# An antibody Fv against Flavobacterium nicotinic acid mononucleotide adenyltransferase

The starting design was an antibody Fv that sat against nicotinic acid mononucleotide adenyltransferase from Flavobacterium, mainly through its heavy chain (HC), with support from its light chain (LC).

Target sequence: MLNRKFIFTIAVIISILGCKSKTNQMINHQREGRWVTMDTLDSIYITKGKYRKNAEIGTWKYLYNGRIVKKEKYRNRVCKTTFYHPNGKIMKQGYTKLDSDANEDHWYYFGKWSFYDSKEKLDSVKIYEKENF

Starting design: VH: QVQLVQSGAEVKKPGSSVKVSCKASGGTLSIFAISWVRQAPGQGLEWMGGIIPFKGRKNYAQKFQGRVTITADESTSTAYMELSSLRSEDTAVYYCARPPSFFTPPLYIWGQGTMVTVSS VL: DIQMTQSPSTLSASVGDRVTITCRASRDVDNDLAWYQQKPGKAPKLLIYLASKLQSGVPSRFSGSGSGTEFTLTISSLQPDDFATYYCQQGFGTPRWTFGGGTKVEIK

This is the structural model for those sequences.
């Protein structure tokens, strides 16, 4: 015989369990929500971010042995990309673009990229154009 | 330790197809990328194409466009490369390899290679 | 595609020699350049990534340098285990990767 206290307790437990299971989900055979991958070969490589229907959204972080090595900030198929020196200072940053044609995807650096020394002083600037297949 | 184990050597006739498998073992990864690289006897390394299973994305070298099909089965941690319309020039060792991350170029883990011989 | 030109194609050397291998890209590949060692009958082994970073377990006599279009692999003092073929590979911003033609390092 269930009373109001027992029903309320069950609802709270279900809510807690649901929150814990919301990473690395596939919905309708598509990646959705918060995703974390770990590669533990000879080092620890962690990739984390969010998907919406198999598409990367928001901020993605790439870690090597706990240190950030790359960060991506997505807006559709254009991504602001930052690479880091081992000391955590910015190494280079600019944009990458994803072009899809025929049967394949192709991504590349495009536009202005800034390069910094290990003290984050601007070292050089390069302009990248679209690469032909 | 993750290892890539490939299917065994094959002898094929011209005009036929070959399908080489590449199974990842020793680690549990929800996402991985696999490249296929071949090497004809006495020749250099030639990138054929690759797949990023978590994105459902594939890329093929122009030379192999239309003849190569690369697939993956995440449930078995196995990638496949199928090359059709085989010719004697396709005689080579075929390797699968994977990088440790999505945007670094190094192919860190290599399979043992699969010899494919095409003879008339 | 980005073409990778590797030189020399063959190099004869003695144990203890300093060995230098060059790789040139047809366009700027930044530092997205790897070096591999391959011995007969075996899969390639990663030595250097991001142009200059030494892979775990690789002896410190191996070093890499360069950026943009020109890269160098150096073996500071050649050892018997180093007689092999070496390849560079670019992976700049695209999955359409290409390899250099290789450099065979032979015993003199």
């Amino acid at each position: 015989m269930l009373n109001r206290k027992f029903i309320f307790t069950i609802a709270v437990i279900i809510s807690i369990l649901g929150c814990k299971s919301k990473t690395n989900q596939m919905i309708n055979h598509q990646r959705e929500g918060r995703w974390v991958t770990m590669d533990t070969l000879d080092s620890i490589y962690i990739t984390k971010g969010k998907y919406r229907k198999n598409a990367e959204i928001g901020t993605w972080k790439y870690l090597y042995n706990g240190r950030i090595v790359k960060k991506e900030k997505y807006r559709n198929r254009v991504c602001k990309t930052t690479f880091y020196h081992p000391n955590g200072k910015i190494m280079k940053q600019g944009y990458t673009k994803l072009d899809s044609d025929a049967n394949e995807d192709h991504w590349y650096y495009f536009g202005k990229w800034s390069f910094y020394d290990s003290k984050e002083k601007l070292d050089s600037v390069k302009i990248y154009e679209k690469e032909n297949f | 330790q993750v290892q890539l184990v490939q299917s065994g050597a094959e002898v094929k006739k011209p005009g036929s197809s070959v399908k080489v498998s590449c199974k990842a073992s020793g680690g549990t990864l929800s996402i991985f990328a696999i490249s296929w690289v071949r090497q004809a006897p006495g020749q250099g390394l030639e990138w054929m194409g690759g797949i990023i299973p978590f994105k459902g994305r594939k890329n093929y070298a122009q030379k192999f466009q239309g003849r190569v099909t690369i697939t993956a089965d995440e449930s078995t941690s196995t990638a496949y490369m199928e090359l059709s319309s085989l010719r004697s020039e396709d005689t080579a060792v075929y390797y699968c390899a994977r990088p440790p991350s999505f945007f670094t170029p190094p192919l860190y883990i290599w399979g043992q290679g699969t010899m494919v011989t095409v003879s008339s | 595609d980005i073409q990778m030109t590797q030189s020399p194609s063959t190099l004869s050397a003695s144990v203890g020699d300093r060995v230098t291998i060059t790789c040139r890209a047809s366009r700027d590949v930044d530092n997205d350049l790897a070096w591999y060692q391959q011995k007969p009958g075996k899969a390639p082994k990663l030595l250097i990534y991001l142009a200059s970073k030494l892979q775990s377990g690789v002896p410190s006599r191996f070093s890499g340098s360069g950026s943009g279009t020109e890269f160098t692999l150096t073996i500071s003092s050649l050892q018997p285990d180093d007689f092999a073929t070496y390849y560079c590979q670019q992976g700049f911003g695209t999955p359409r990767w290409t390899f250099g033609g290789g450099t065979k390092v032979e015993i003199k």

All structures and outcomes were computed, and none was confirmed by experiment. Numbering is sequential along each chain, and residues without an HC or LC label belong to the target.

HC I31 lay against T37, HC F54 against Y51, HC F102 against Y62, and LC F92 against Y109 and Y128. Salt bridges included HC R57 to D105, HC R98 to D39, LC D28 to K126 and LC D30 to K92. Each mutant was built from, and compared with, the best design so far, termed the incumbent.

## CDR-H2, CDR-L3 and the target strand around D105

Against the starting design, HC R57I/K58H/P100Y likely lost on binding by a wide margin. HC R57 had paired with D105, HC K58 had lain at the edge of the interface, and HC P100 had rested on Y45. The mutant could not be placed reliably, so loss of the charge pair is only a possible cause.

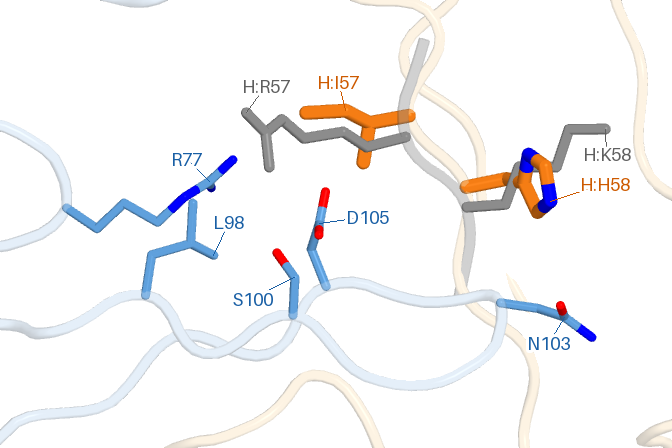
HC R57I/K58H overlaid on the earlier pose near L98, N103 and D105, with old side chains gray, new ones orange and target residues blue. Each close-up shows one of several predicted models, with close polar atoms joined by dashes; a bond that most other predictions lack is treated as absent in the text.

Carrying HC S30N/K58R and LC G93S/P95S, the binder was predicted to interact more strongly, and this mutant became the incumbent. All four positions had been marginal. Now HC N30 hydrogen-bonded to the M38 backbone, while HC R58, LC S95 and LC S93 paired backbone to backbone with D105, W107 and Y109, respectively. LC S95 also bonded to H106. Replacing proline frees a backbone NH, which may have helped the loop engage this strand, although no substitution was isolated.

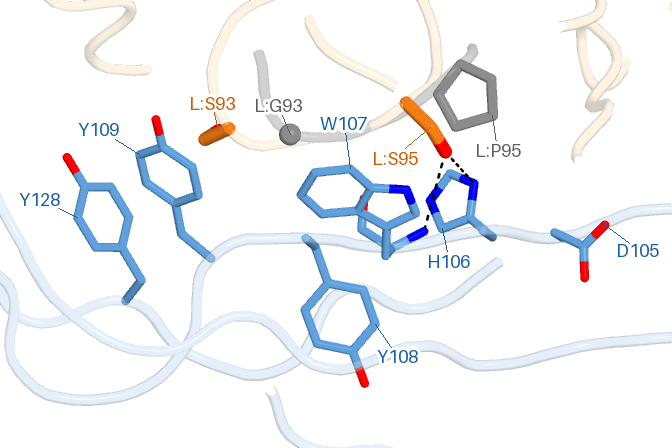
LC G93S/P95S beside target residues D105 to Y109 and Y128.

## CDR-L1 and the heavy-chain loops

The next substitutions were HC P100K/F103T and LC D30H. Predicted binding improved, and all three were carried forward. HC K100 kept a backbone bond to Y45 and added a salt bridge to D42, while HC T103 met M91 in place of V69 and F83. LC H30 exchanged the K92 salt bridge for contact with F115 and K126 and a hydrogen bond to S124. A polar ring plausibly suited this mixed aromatic and polar patch.

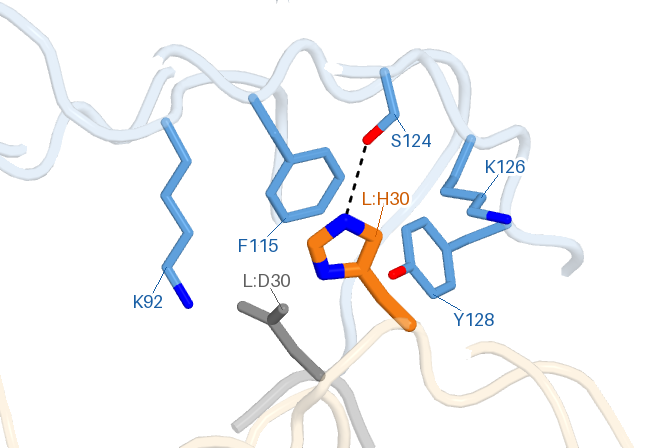
LC D30H among K92, F115, S124, K126 and Y128.

With HC T28S/F54S and LC H30D in place, modelled binding was weaker than for the incumbent. HC S28 preserved the bonds to D39 and T40, but HC S54 gave up the ring's contacts with T37, T47, W60 and Y62. LC D30 left F115 and S124, bonding instead to K126 and Y128. The new polar contacts apparently did not repay the lost packing.

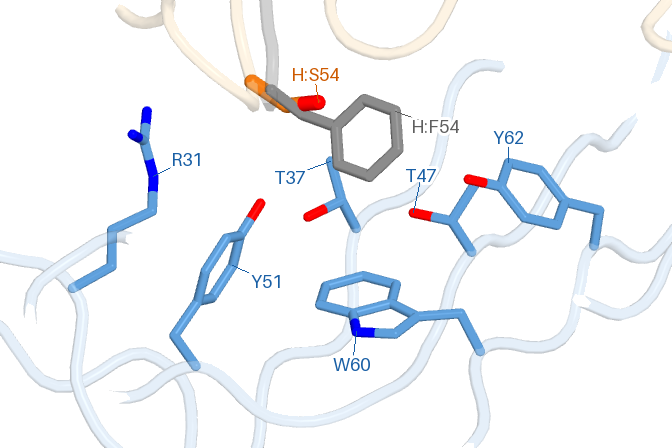
HC F54S with R31, T37, T47, Y51, W60 and Y62.

With HC P53I and LC H30D/S93G, predicted affinity fell. HC I53 retained the backbone bond to R31, whereas LC D30 only grazed F115 and Y128. LC G93 kept its backbone bond to Y109 but lost the serine's packing against Y109 and Y128. The direct losses thus lay in the light chain, though the bond from HC N30 to M38 also disappeared.

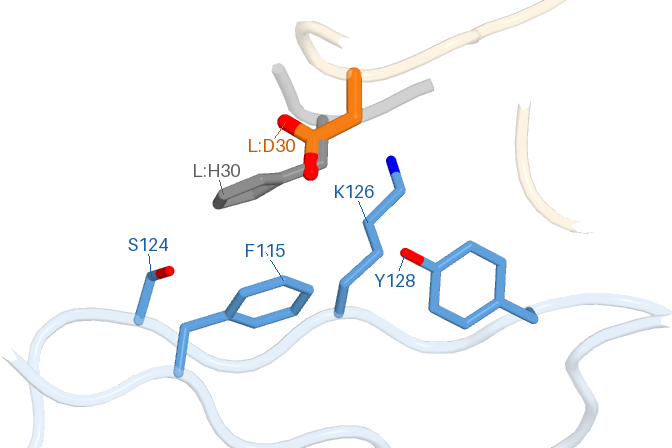
LC H30D beside F115, S124, K126 and Y128.

Against the target, the HC T28Y/F54H/N59H mutant was predicted to perform worse than the incumbent. HC Y28 lost the threonine's hydrogen bonds to D39 and T40, perhaps because its hydroxyl lay too far from the backbone. HC H54 kept T47 and Y51 but left T37, W60 and Y62, suggesting that a smaller, more polar ring fitted less well. HC H59 remained peripheral.

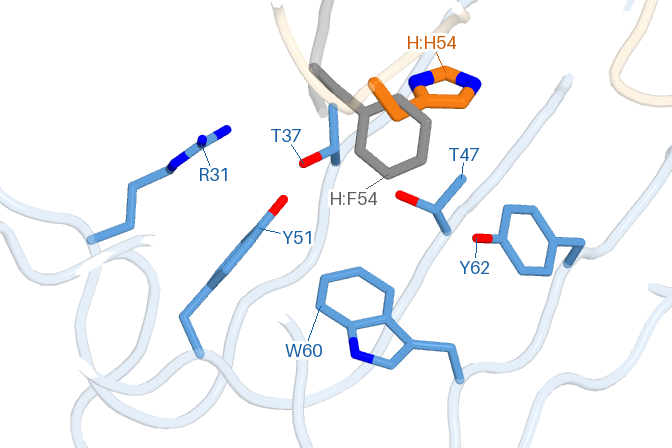
HC F54H with T37, T47, Y51, W60 and Y62.

Relative to the incumbent, HC N30Q with LC H30V/S95R likely lost heavily on binding. HC Q30, just one methylene longer, no longer bonded to M38 or D39. LC V30 still touched F115 but could not bond to S124, and LC R95 lay against W107 without the serine's backbone bonds. Each substitution therefore removed hydrogen bonds, which depend on precise length and geometry.

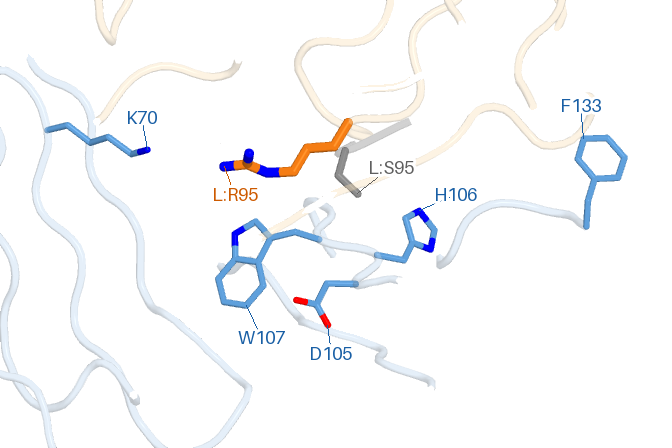
LC S95R near K70, D105, H106, W107 and F133.

## The heavy-chain loops and the face around D39 and Y62

Carrying HC I31H/R57M/F102W, the binder was expected to interact far more weakly. HC I31 had nestled between T37 to D39 and Y45 to T47, HC R57 had bonded to E56 and Y74, and HC F102 had covered Y45, T47, Y62 and V69. No dependable arrangement emerged, leaving crowding by the larger rings and loss of the positive charge as conjectures.

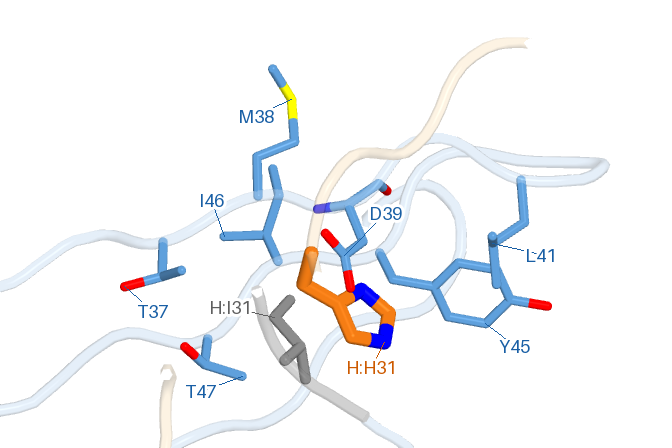
HC I31H overlaid on the earlier pose among T37, M38, D39, Y45, I46 and T47.

The binder next received HC P53L/F54Y/R58L/F102Y, and the computed outcome was a steep decline. HC P53 and HC R58 had made backbone bonds to R31 and D105, and both phenylalanines had touched T47 and Y62. Burying an unpartnered tyrosine hydroxyl can be costly, but the modelled complex was too uncertain to show whether this occurred.

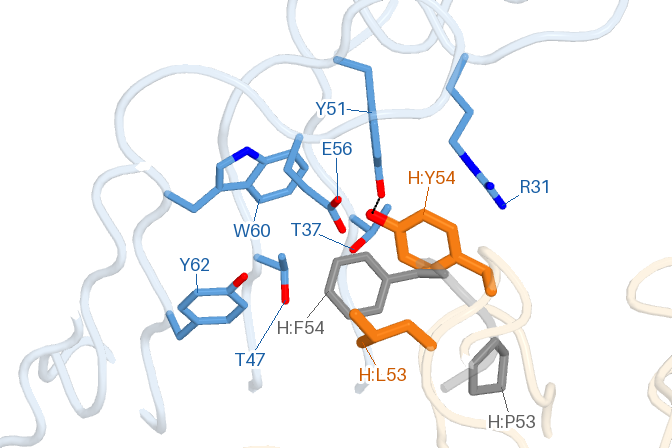
HC P53L/F54Y with R31, T37, T47, Y51, W60 and Y62.

With HC L29R/F54E/R58E and LC T94I in place, predicted binding was far weaker. The binder shifted on the target: HC E54 left the aromatic patch for K70, and HC E58 left D105 for R31. HC R29 reached T40 and LC I94 met T96 and W107 to Y109, but several earlier CDR-H1 contacts vanished. Glutamates were probably ill suited to a face bearing aromatic rings and acids such as E56 and D105.

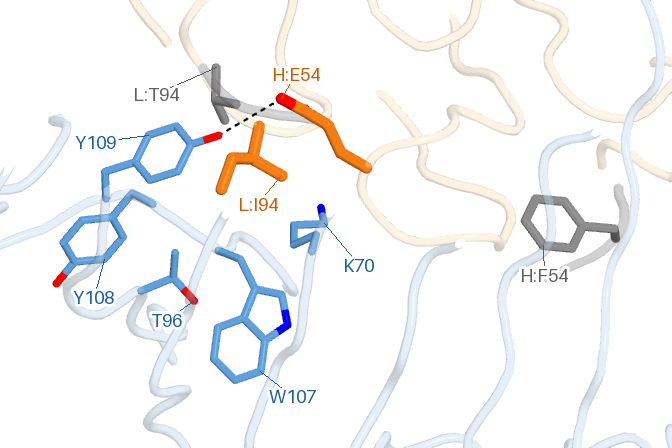
HC F54E and LC T94I near K70, T96 and W107 to Y109, with the old binder overlaid on the new pose.

With HC T28M/G56N/N59Y and LC R27A, computed affinity fell sharply. HC M28 touched D39 and T40 without hydrogen-bonding to them, and LC A27 lost the salt bridge to E131. HC N56 and HC Y59 stayed marginal. Bonds from HC N30 to M38 and LC S93 to Y109 also broke, suggesting that both chains had lost polar anchors.

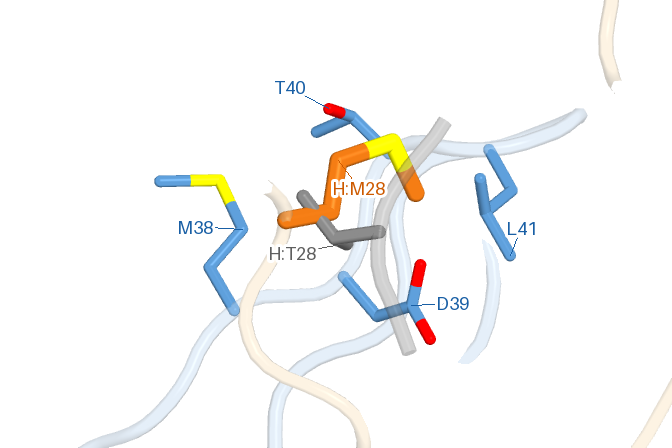
HC T28M beside M38, D39, T40 and L41.

The mutant combining HC I31T/F32L with LC V29I performed better in the prediction and became the incumbent. HC T31 covered less of the target than isoleucine but hydrogen-bonded to T47. HC L32 kept L41 and Y45 and added a backbone bond to D39, while LC I29 merely brushed Y128. HC F54 also moved from T47 and Y62 onto R31, W35 and Y51. Smaller side chains may have let CDR-H1 settle into better bonding geometry.

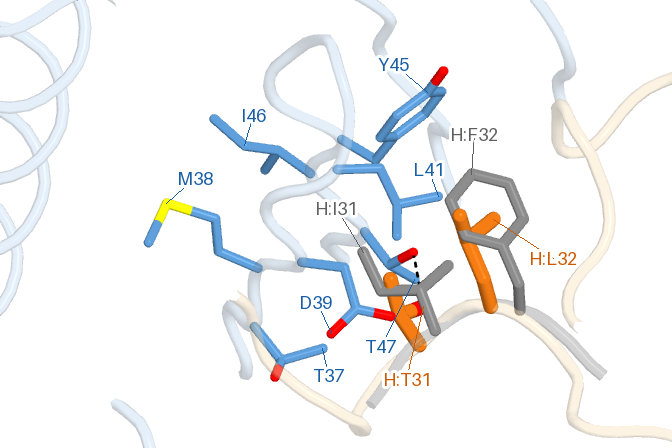
HC I31T/F32L among T37, D39, L41, Y45 and T47.

## CDR-H3 and its neighbouring loops

Against this incumbent, HC R58V/F102L with LC R27K/G91D likely lost on binding. HC V58 gave up the bonds to N103 and D105, and HC L102 kept Y45 and Y62 but no longer reached V69. LC K27 paired with E129 instead of E131, and LC D91 made no lasting contact. The heavy-chain losses offered the simplest explanation.

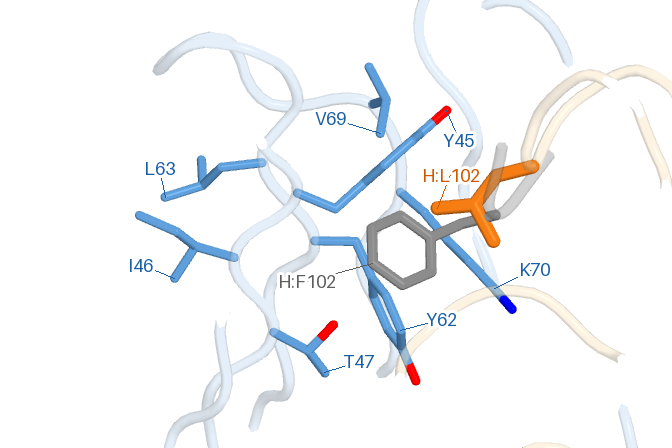
HC F102L with Y45, T47, Y62 and V69.

Carrying HC K55S/F102R/Y108T, the binder was modelled as interacting much more weakly. HC K55 had paired with E56 and bonded to Y62, HC F102 had lain across Y45, Y62 and V69, and HC Y108 had only skimmed D42. The new contacts could not be established, but removing a salt bridge while placing a charge on a largely hydrophobic patch was plausibly harmful.

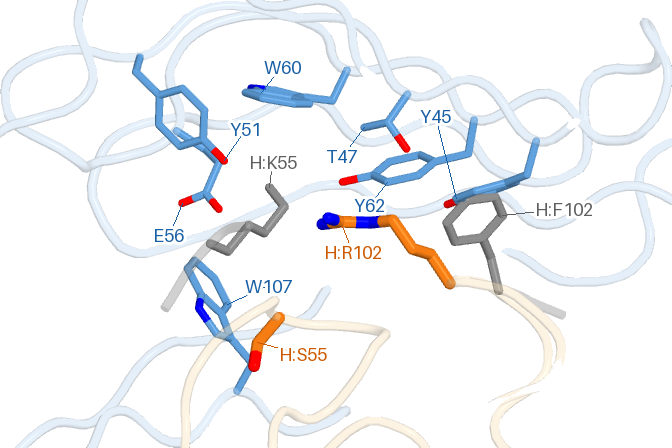
HC K55S/F102R near Y45, E56, W60 and Y62.

Another mutant introduced HC T31N/F54Y/Y108D, and predicted binding declined. HC N31 added hydrogen bonds to T37 and the Y45 backbone, but HC Y54 left W35, T37 and Y51, and HC D108 found no partner. HC N30 and HC L32 also lost bonds to M38 and D39, respectively. Gains at one position were apparently outweighed by losses around it.

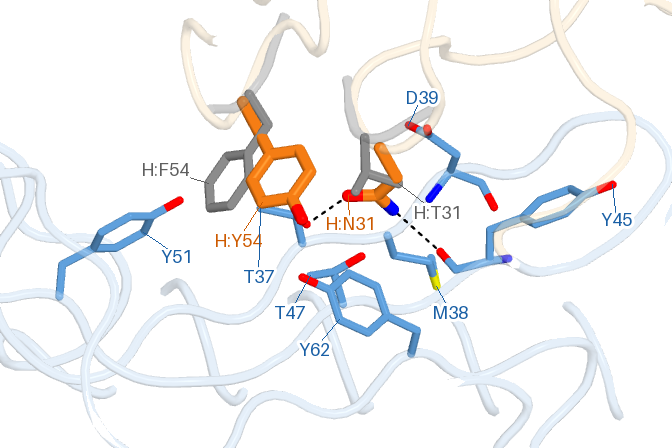
HC T31N/F54Y among T37, D39, Y45, T47 and Y51.

With HC G26W/F102L and LC G91L/F92M in place, binding was expected to be weaker. HC W26 reached F6, LC M92 kept Y109 and added Y128, and LC L91 stayed clear of the target. HC L102 met T47 and Y62 but lost Y45 and V69. That change, along with lost CDR-H1 bonds to D39 and T40, may have outweighed the added contacts.

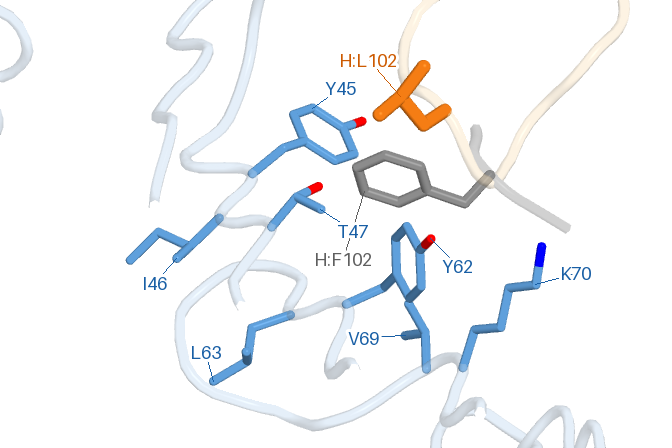
HC F102L beside Y45, T47, Y62 and V69.

With HC R58K and LC D32E/S93G, predicted affinity stayed about where it was, and the incumbent was retained. HC K58 lost N103 but kept the backbone bonds to D105, and LC G93 likewise kept its bond to Y109. LC E32 preserved the K92 salt bridge and added a hydrogen bond to Y109. Either the backbone pairing mattered most, or small gains and losses cancelled.

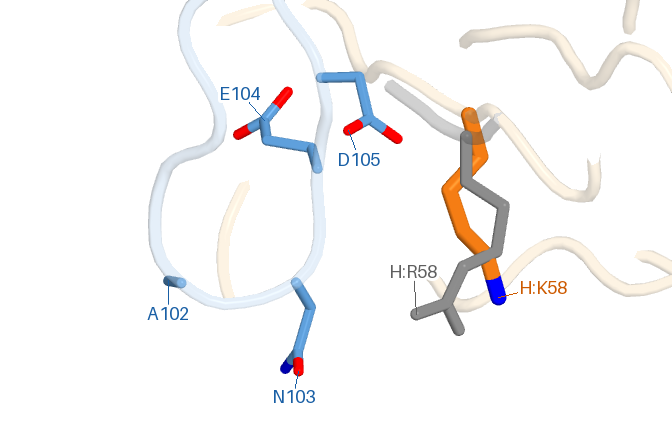
HC R58K beside A102, N103, E104 and D105.

## The interface as a whole

The best design carried HC S30N/I31T/F32L/K58R/P100K/F103T and LC V29I/D30H/G93S/P95S. Its interface was modelled with confidence, and its predicted binding was far better than that of the starting design.

Final design: VH: QVQLVQSGAEVKKPGSSVKVSCKASGGTLNTLAISWVRQAPGQGLEWMGGIIPFKGRRNYAQKFQGRVTITADESTSTAYMELSSLRSEDTAVYYCARPKSFTTPPLYIWGQGTMVTVSS VL: DIQMTQSPSTLSASVGDRVTITCRASRDIHNDLAWYQQKPGKAPKLLIYLASKLQSGVPSRFSGSGSGTEFTLTISSLQPDDFATYYCQQGFSTSRWTFGGGTKVEIK

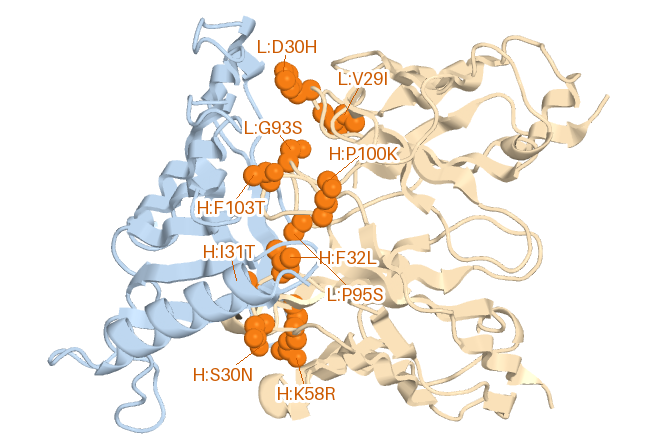
The final complex, with the target pale blue, the binder pale orange and side chains that differ from the start as orange spheres.

Because substitutions always came in groups, preferences at single positions remain inferences. Along M38 to T47, the predictions favored compact hydrogen-bonding residues at HC T28, HC N30 and HC T31, a hydrophobic HC L32, and HC R98 opposite D39. Along D105 to Y109, they favored backbone pairing through HC 58, LC 93 and LC 95, with arginine or lysine at the first, a small residue at the second and serine at the third.

The aromatic patches were best served by phenylalanine at HC 54, against W35, Y51 and W60, and at HC 102, against Y45, Y62 and V69; every mutant that replaced either was predicted to bind less well. Histidine at LC 30 suited F115 and K126. Complementary charges completed the interface, with HC K55 and HC R57 facing E56, LC R27 facing E131, and LC D28 and LC D32 facing K126 and K92.

The predictions disfavored replacing the two phenylalanines, even with other aromatics, enlarging HC T28, HC N30 or LC S95, and removing the positive charges of CDR-H2. Added contacts generally did not help when established hydrogen bonds or aromatic packing were lost alongside them.